Side-chain changes in a minibinder against ThiS

The starting design was a 94-residue minibinder that laid its first helix across strands and neighboring loops of ThiS, a thiamine biosynthesis protein from the Bacillus cereus group. All structures and outcomes described here were computed, and none was measured in a laboratory.

Target sequence: MKLFLTDHLLVRLGNEVKLEDNGTFFVDVNTYKDLKNELKKYPLYTELYQEDGKLKNKYFLVLNNEVIEEEHIEKIQFNSDMELTVLLQFAGG

Starting binder sequence: SIPALPKELKRLYGKATYFFARLDRAIGVVEETGVDKKAEIDKLLKNLNATKRKMDAVLAELEALGYESETIKKYVEYFNEDAAKIAEGLAAIN

The two are predicted to dock like this:
């Protein structure tokens, strides 16, 4: 699956991460749970998630081009064509 | 009240925010590298315009019902600000 991050989140991956031509981060995982575990390697995880592992309320998720709630994305099996975007609730301003 | 209409407007604004973020990234790539992103930009603009038409329909329903709220005004203001920023970016890469 591919992770699309705005610039202020993208810097939280660090300088060593290889990005695709459109600036997405490829992550070879099949589930949202495995994605979160992979993100724990980066400062990005503590920016996005609370201590209990839930997404902070100021963020929302878009799977491909549809807004999705965290409880629903937890049930989805990812494939290599899926893109997940993380955005700020207040217009991404 | 009409909680279904404000919820739908919030969802559509979330989609608009996604398309704005994608447009901003594509414009930035063109500016930095010169790589042609015209097809991607055209598709994103088409999807953004479709989302705007749906938002306008919901706003028209809210107006017809006499509903006003600061949250609704913010969605319209923020949409227009983001649209102006994207238009500026598109002009800069043409």
């Amino acid at each position: 699956m591919k992770l699309f991050l705005t610039d202020h989140l993208l810097v939280r991956l660090g300088n060593e991460v290889k990005l695709e031509d459109n600036g997405t981060f490829f992550v070879d995982v099949n589930t949202y749970k495995d994605l979160k575990n992979e993100l724990k390697k980066y400062p990005l995880y503590t920016e996005l998630y609370q201590e209990d592992g839930k997404l902070k309320n100021k963020y929302f998720l878009v799977l491909n081009n549809e807004v999705i709630e965290e409880e629903h994305i937890e049930k989805i099996q990812f494939n290599s064509d899926m893109e997940l975007t993380v955005l700020l609730q207040f217009a991404g301003g | 009240s009409i909680p279904a209409l404000p919820k739908e407007l919030k969802r559509l604004y979330g989609k608009a925010t996604y398309f704005f973020a994608r447009l901003d990234r594509a414009i930035g790539v063109v500016e930095e590298t010169g790589v042609d992103k015209k097809a991607e930009i055209d598709k994103l603009l088409k999807n953004l315009n479709a989302t705007k038409r749906k938002m306008d329909a919901v706003l028209a329903e809210l107006e017809a019902l006499g509903y006003e709220s600061e949250t609704i005004k913010k969605y319209v203001e923020y949409f227009n600000e983001d649209a102006a920023k994207i238009a500026e970016g598109l002009a800069a890469i043409n």

Along helix 1, binder R11 and K15 formed salt bridges with target E66. Binder T17 and Y18 followed, covering a largely nonpolar surface around target F60, V62 and L87. Farther on, binder R22 and R25 both leaned against target F4 while pairing with target E83 and D7, respectively. Each mutant was made from, and compared with, the best design at that point, called the parent.

1. The change F19→W's smaller counterpart, F19→H, put a polar ring in place of a helix 1 phenylalanine that had no consistent target contact. The calculation was indifferent to it, and the parent was kept. Histidine found no steady partner either, although binder R22 gained a hydrogen bond to target T85.

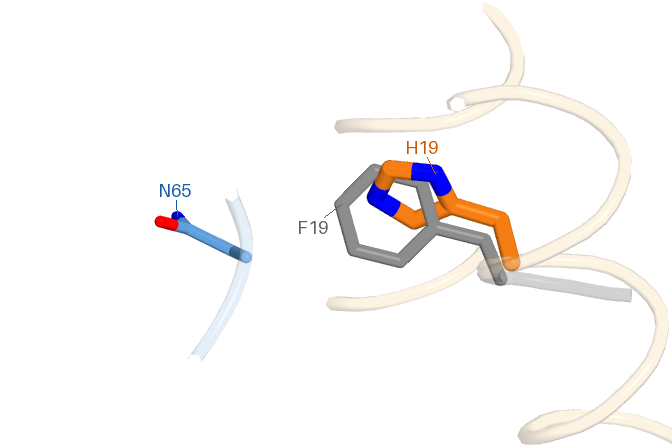
F19→H near target N65, with the old side chain in gray, the new one in orange and the target in blue. Only one of the repeated predictions is pictured each time, with dashes for its possible hydrogen bonds; only those that persist from model to model count as bonds in the text.

2. Y18→R replaced a tyrosine that rested against target V62, N64, N65 and T85 and hydrogen-bonded to the N64 backbone. This mutant was strongly disfavored by the calculation. It could not be placed reliably on the target, perhaps because a flexible, charged chain was a poor substitute for a ring that offered both a broad face and a polar tip.

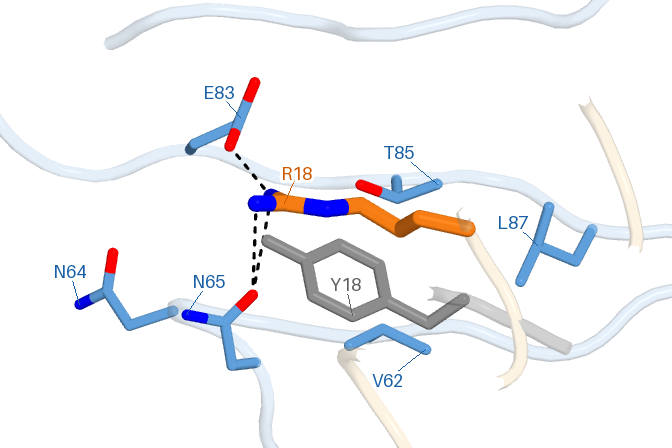
Y18→R with target V62, N64, N65, E83, T85 and L87.

3. In R25→L, leucine replaced an arginine that touched target F4, paired with D7 and hydrogen-bonded to the target backbone at L5, N22 and G23. The calculation disfavored the change by a wide margin. No dependable arrangement of the complex emerged. Leucine could supply none of the polar bonds and presumably offered too little packing in exchange.

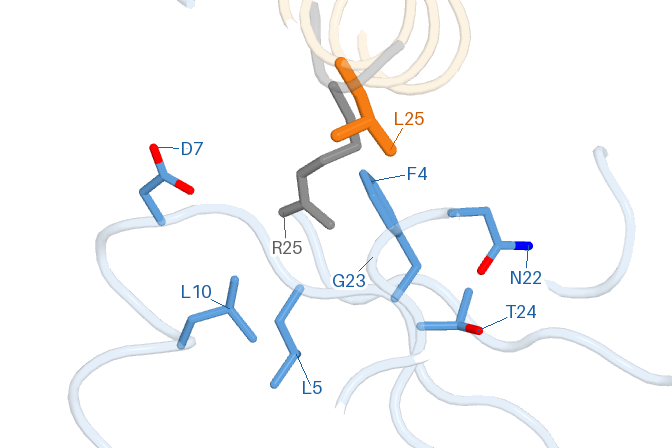
R25→L with target residues including F4, L5, D7, N22 and G23.

4. K15→R kept the positive charge at a position that formed a salt bridge with target E66. The mutant was disfavored. Its position on the target was uncertain, so no contact explained the result, but charge alone did not seem sufficient here.

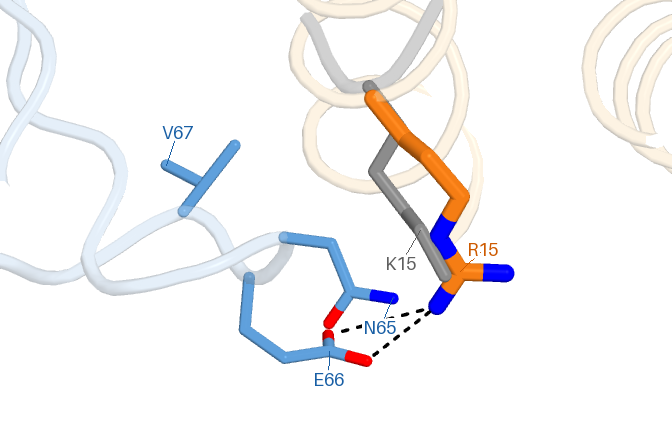
K15→R beside target N65, E66 and V67.

5. Binder T17 lay against target F60 and L87, and T17→E made it longer and acidic. The calculation disfavored this mutant and left its placement unresolved. A carboxylate is costly to remove from water, and these nonpolar neighbors probably gave it nothing in return.

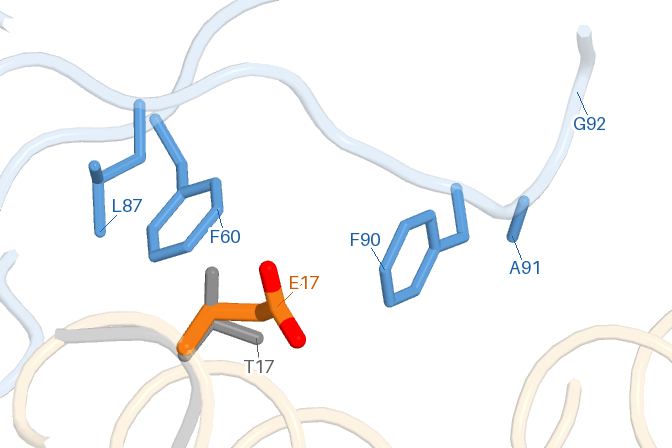
T17→E with target F60, L87, F90, A91 and G92.

6. K37→R altered a binder loop residue that had no regular partner on the target. It was neither favored nor disfavored, and lysine was retained. The arginine only grazed target D21, apparently too lightly to matter.

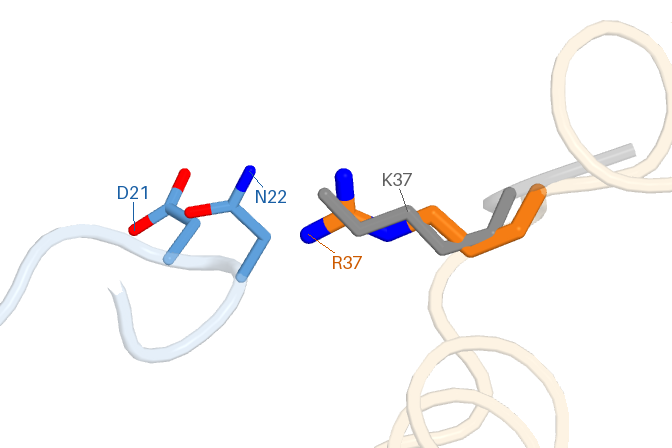
K37→R near target D21 and N22.

7. R22→M substituted an uncharged, flexible chain for the arginine that leaned on target F4 and paired with E83. The change was disfavored by the calculation. The new contacts could not be assigned with confidence, but methionine cannot form a salt bridge, and that loss was a plausible cause.

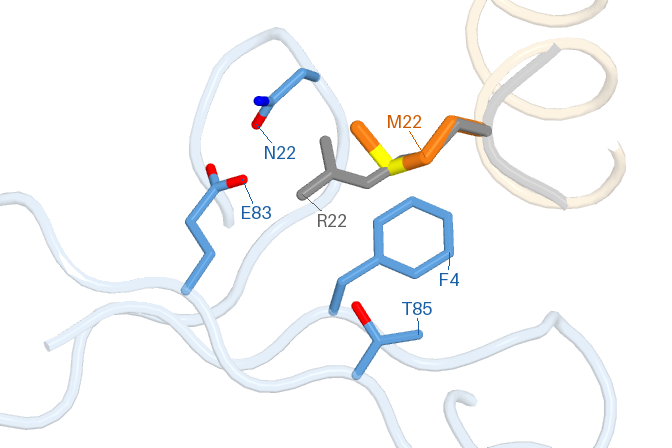
R22→M, laid onto the parent's pose, with target F4, N22, E83 and T85.

8. Y18→T preserved a hydroxyl group while removing the ring that met target V62, N64, N65 and T85. The calculation strongly disfavored it and gave no trustworthy complex. Threonine holds its hydroxyl close to the helix and probably could not span the surface that tyrosine covered.

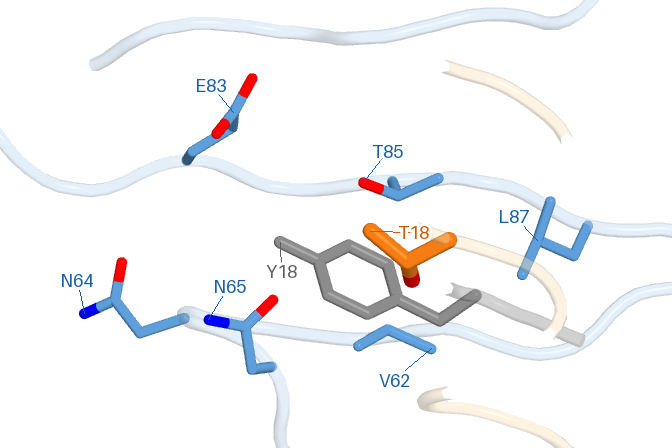
Y18→T facing target V62, N64, N65, E83, T85 and L87.

9. T17→A trimmed the side chain touching target F60 and L87 to a methyl group. This mutant was disfavored, and how it sat remained unclear. Together with the glutamate result, this suggested that threonine supplied useful bulk without bringing a charge to the nonpolar surface.

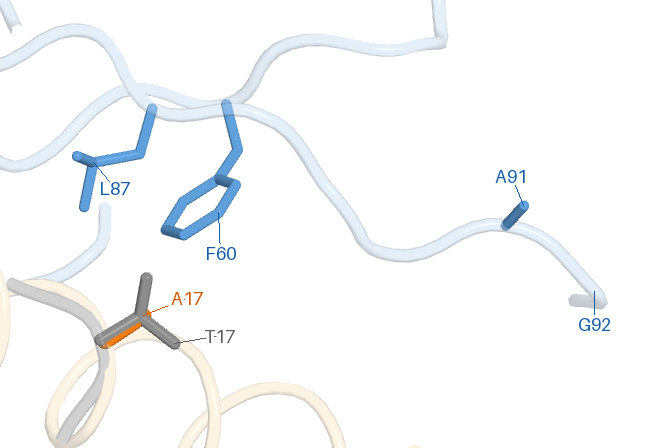
T17→A with target F60, L87, A91 and G92.

10. F19→W enlarged the phenylalanine that lacked a steady target contact. The calculation disfavored the larger ring. No reliable placement was obtained, and the parent's contacts did not explain the loss. Since histidine had been tolerated, crowding was one possibility.

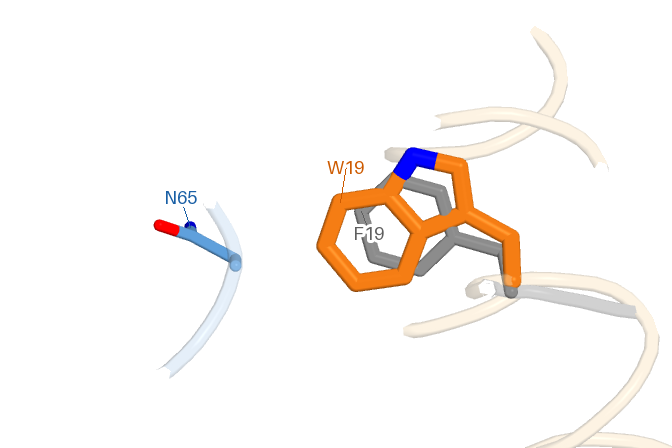
F19→W near target N65.

11. R25→I placed a β-branched hydrocarbon where arginine had engaged target F4, D7 and the nearby backbone. The mutant was heavily disfavored, with no well-defined position on the target. Like leucine, isoleucine probably gave up the polar bonds without having the reach or shape to compensate.

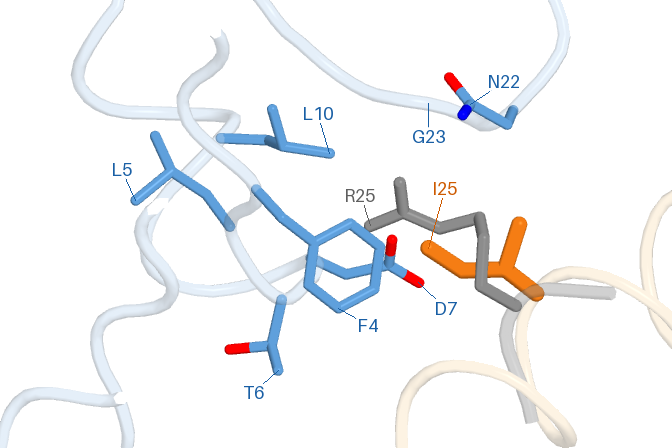
R25→I with target residues including F4, L5, D7, N22 and G23.

12. With Y18→Q, an amide replaced the phenol that contacted target V62, N64, N65 and T85. The calculation strongly disfavored the change, and the contacts were left undetermined. Glutamine can donate and accept hydrogen bonds, so that ability alone appeared unable to stand in for the ring.

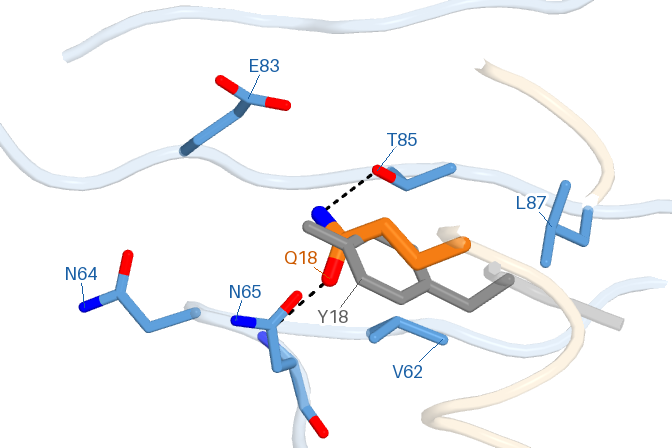
Y18→Q beside target V62, N64, N65, E83, T85 and L87.

13. R22→V shortened the residue that reached target F4 and E83. It was strongly disfavored, a larger setback than methionine, and yielded no convincing complex. Both changes removed the charge, but valine probably also lost the reach to target F4, and its β-branching is less suited to a helix.

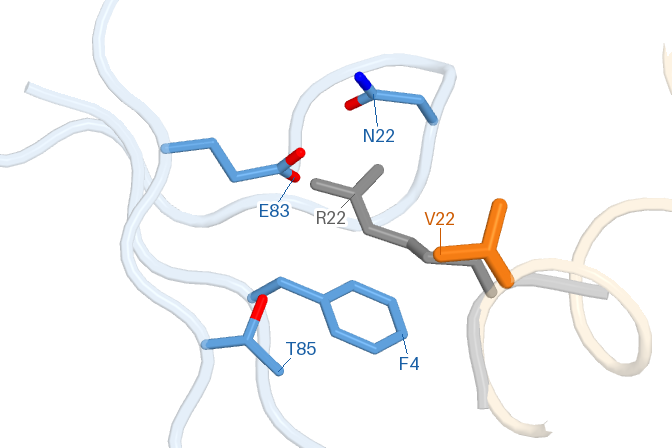
R22→V with target F4, N22, E83 and T85.

14. G14→L added a side chain where a helix 1 glycine had only brushed target F60 and V67. The mutant was favored by the calculation and became the parent. Leucine settled against target F60 and Q89, while target L87 lost its contact with binder T17 and met binder Y18 and A21 instead. The likely benefit was the filling of a gap beside a nonpolar surface, although replacing glycine may also have steadied the helix.

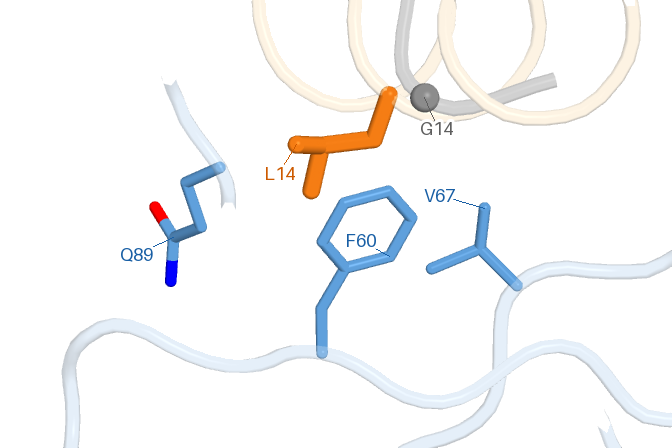
G14→L with target F60, V67 and Q89.

15. On the parent carrying L14, K74→E reversed the charge of a helix 3 residue that made no lasting contact with ThiS. The calculation rated the two designs about equally, so the change was not kept. Glutamate also stayed clear of the interface, which probably explained the tolerance.

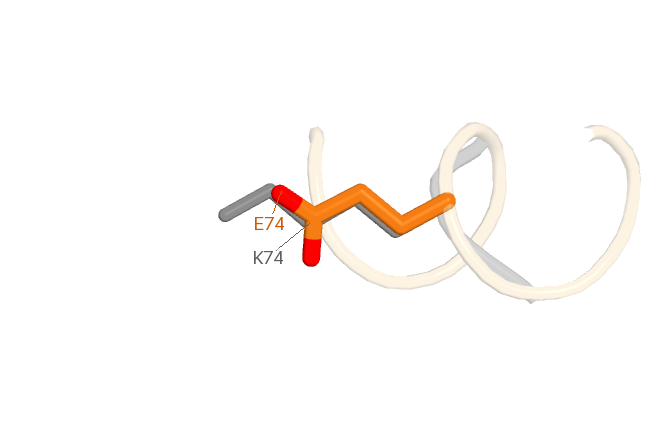
K74→E, with no target residue near enough to be shown.

16. R25→F introduced an aromatic ring where, in this parent, arginine touched target F4, paired with D7 and hydrogen-bonded to the backbone of L5 and N22. The calculation favored it, and F25 was carried forward with L14. The ring lay against target F4, L19, N22 and G23, and binder K37 gained a hydrogen bond to the backbone of target D21. A broad, flat group apparently repaid the lost polar bonds as the branched leucine and isoleucine had not, though those had been tried before L14 was present.

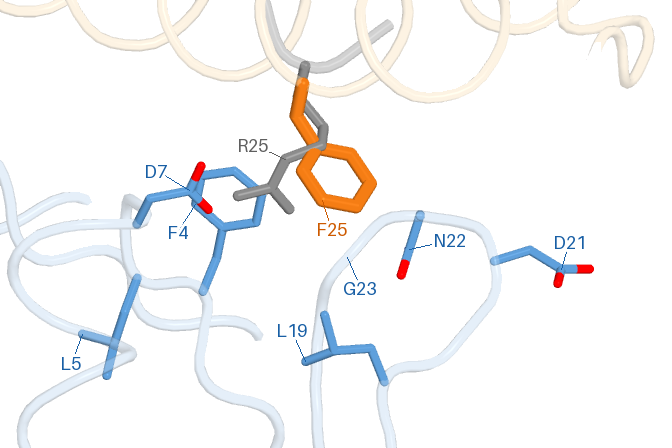
R25→F with target residues including F4, D7, L19, N22 and G23.

17. E81→R put a positive charge on helix 3, where glutamate had no persistent target contact. The outcome was essentially unchanged, and the parent stood. Arginine touched target G92 and hydrogen-bonded to the backbone of A91 and G92. These residues belong to the target's C-terminal tail, whose likely mobility may have made the added contacts worth little.

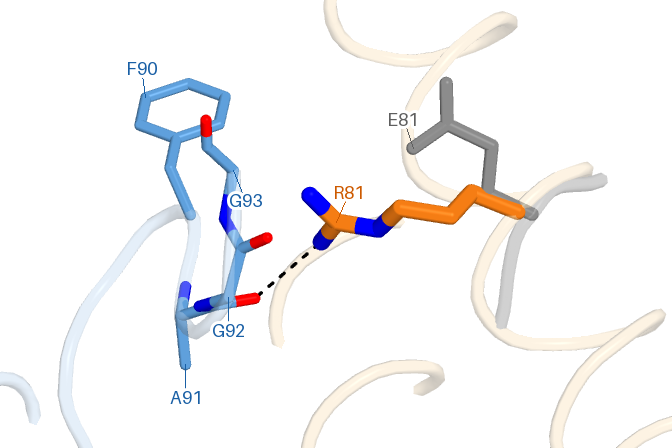
E81→R beside target F90, A91, G92 and G93.

18. Y18→S removed a ring that now lay against target V62, N65, T85 and L87 and hydrogen-bonded to N65. The mutant was disfavored by the calculation. Serine kept only the contact with target V62, and binder A21 parted from target L87, although binder R22 gained a hydrogen bond to target T85. Lost packing was again the probable cause. The penalty was milder than for earlier changes here, possibly because binder L14 and F25 helped hold the helix in place.

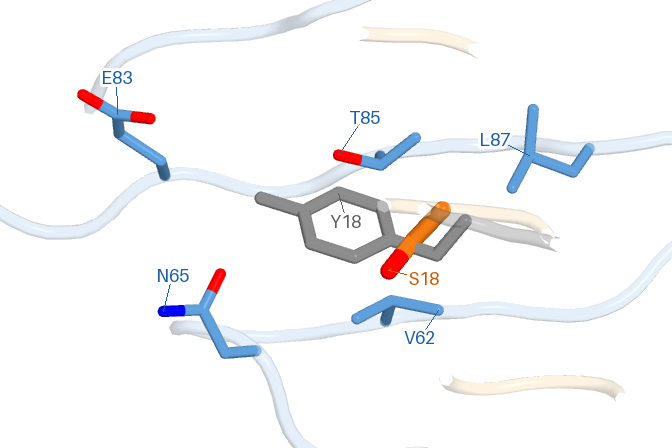
Y18→S with target V62, N65, E83, T85 and L87.

19. V35→K placed a long, basic side chain in a binder loop, where valine had no steady contact with the target. The calculation favored this mutant, and it became the parent. Lysine formed a salt bridge with target D21, suggesting that its length and charge extended the interface to an acidic group that valine could not use.

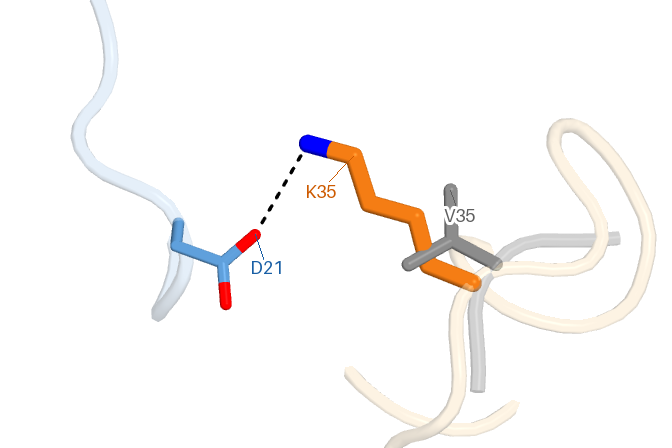
V35→K near target D21.

The best design overall combined G14→L, R25→F and V35→K. The calculation strongly favored it over the starting design, and its interface was predicted with confidence.

Final binder sequence: SIPALPKELKRLYLKATYFFARLDFAIGVVEETGKDKKAEIDKLLKNLNATKRKMDAVLAELEALGYESETIKKYVEYFNEDAAKIAEGLAAIN

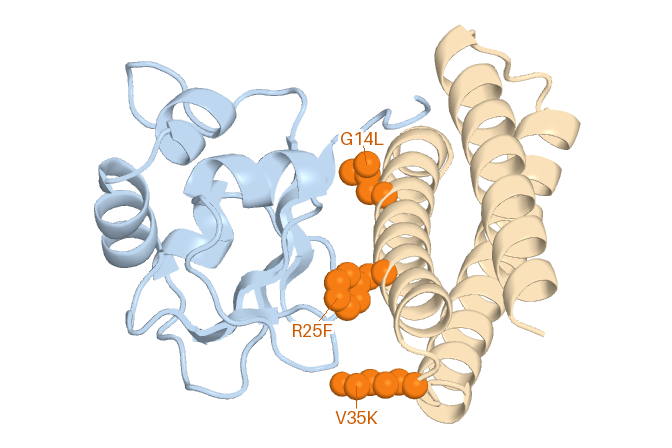
The final complex, with the target in pale blue, the binder in pale orange and the side chains that differ from the start as orange spheres.

Against ThiS, the predictions favored a helix with a well-filled nonpolar and aromatic face. Binder position 14 did better with leucine than glycine, finally contacting target F60, V67 and Q89, and position 17 preferred threonine beside target F60. Position 18 called for tyrosine over target V62, N65, T85 and L87, and every replacement tried was disfavored. Position 25 did best with a flat aromatic ring against target F4 and L19. Binder Y13, Y75 and Y78 also gathered around target F90, although their contributions were not tested.

Around this face, the predictions favored basic residues within reach of the target's acidic groups: binder K15, alongside the untested R11, at target E66, binder R22 at target E83 and binder K35 at target D21. They argued against branched aliphatic residues at binder position 25, loss of the arginine at 22, glutamate or alanine at 17, tryptophan at 19 and even arginine for lysine at 15. Added contacts from position 81 to the target's tail brought no predicted advantage.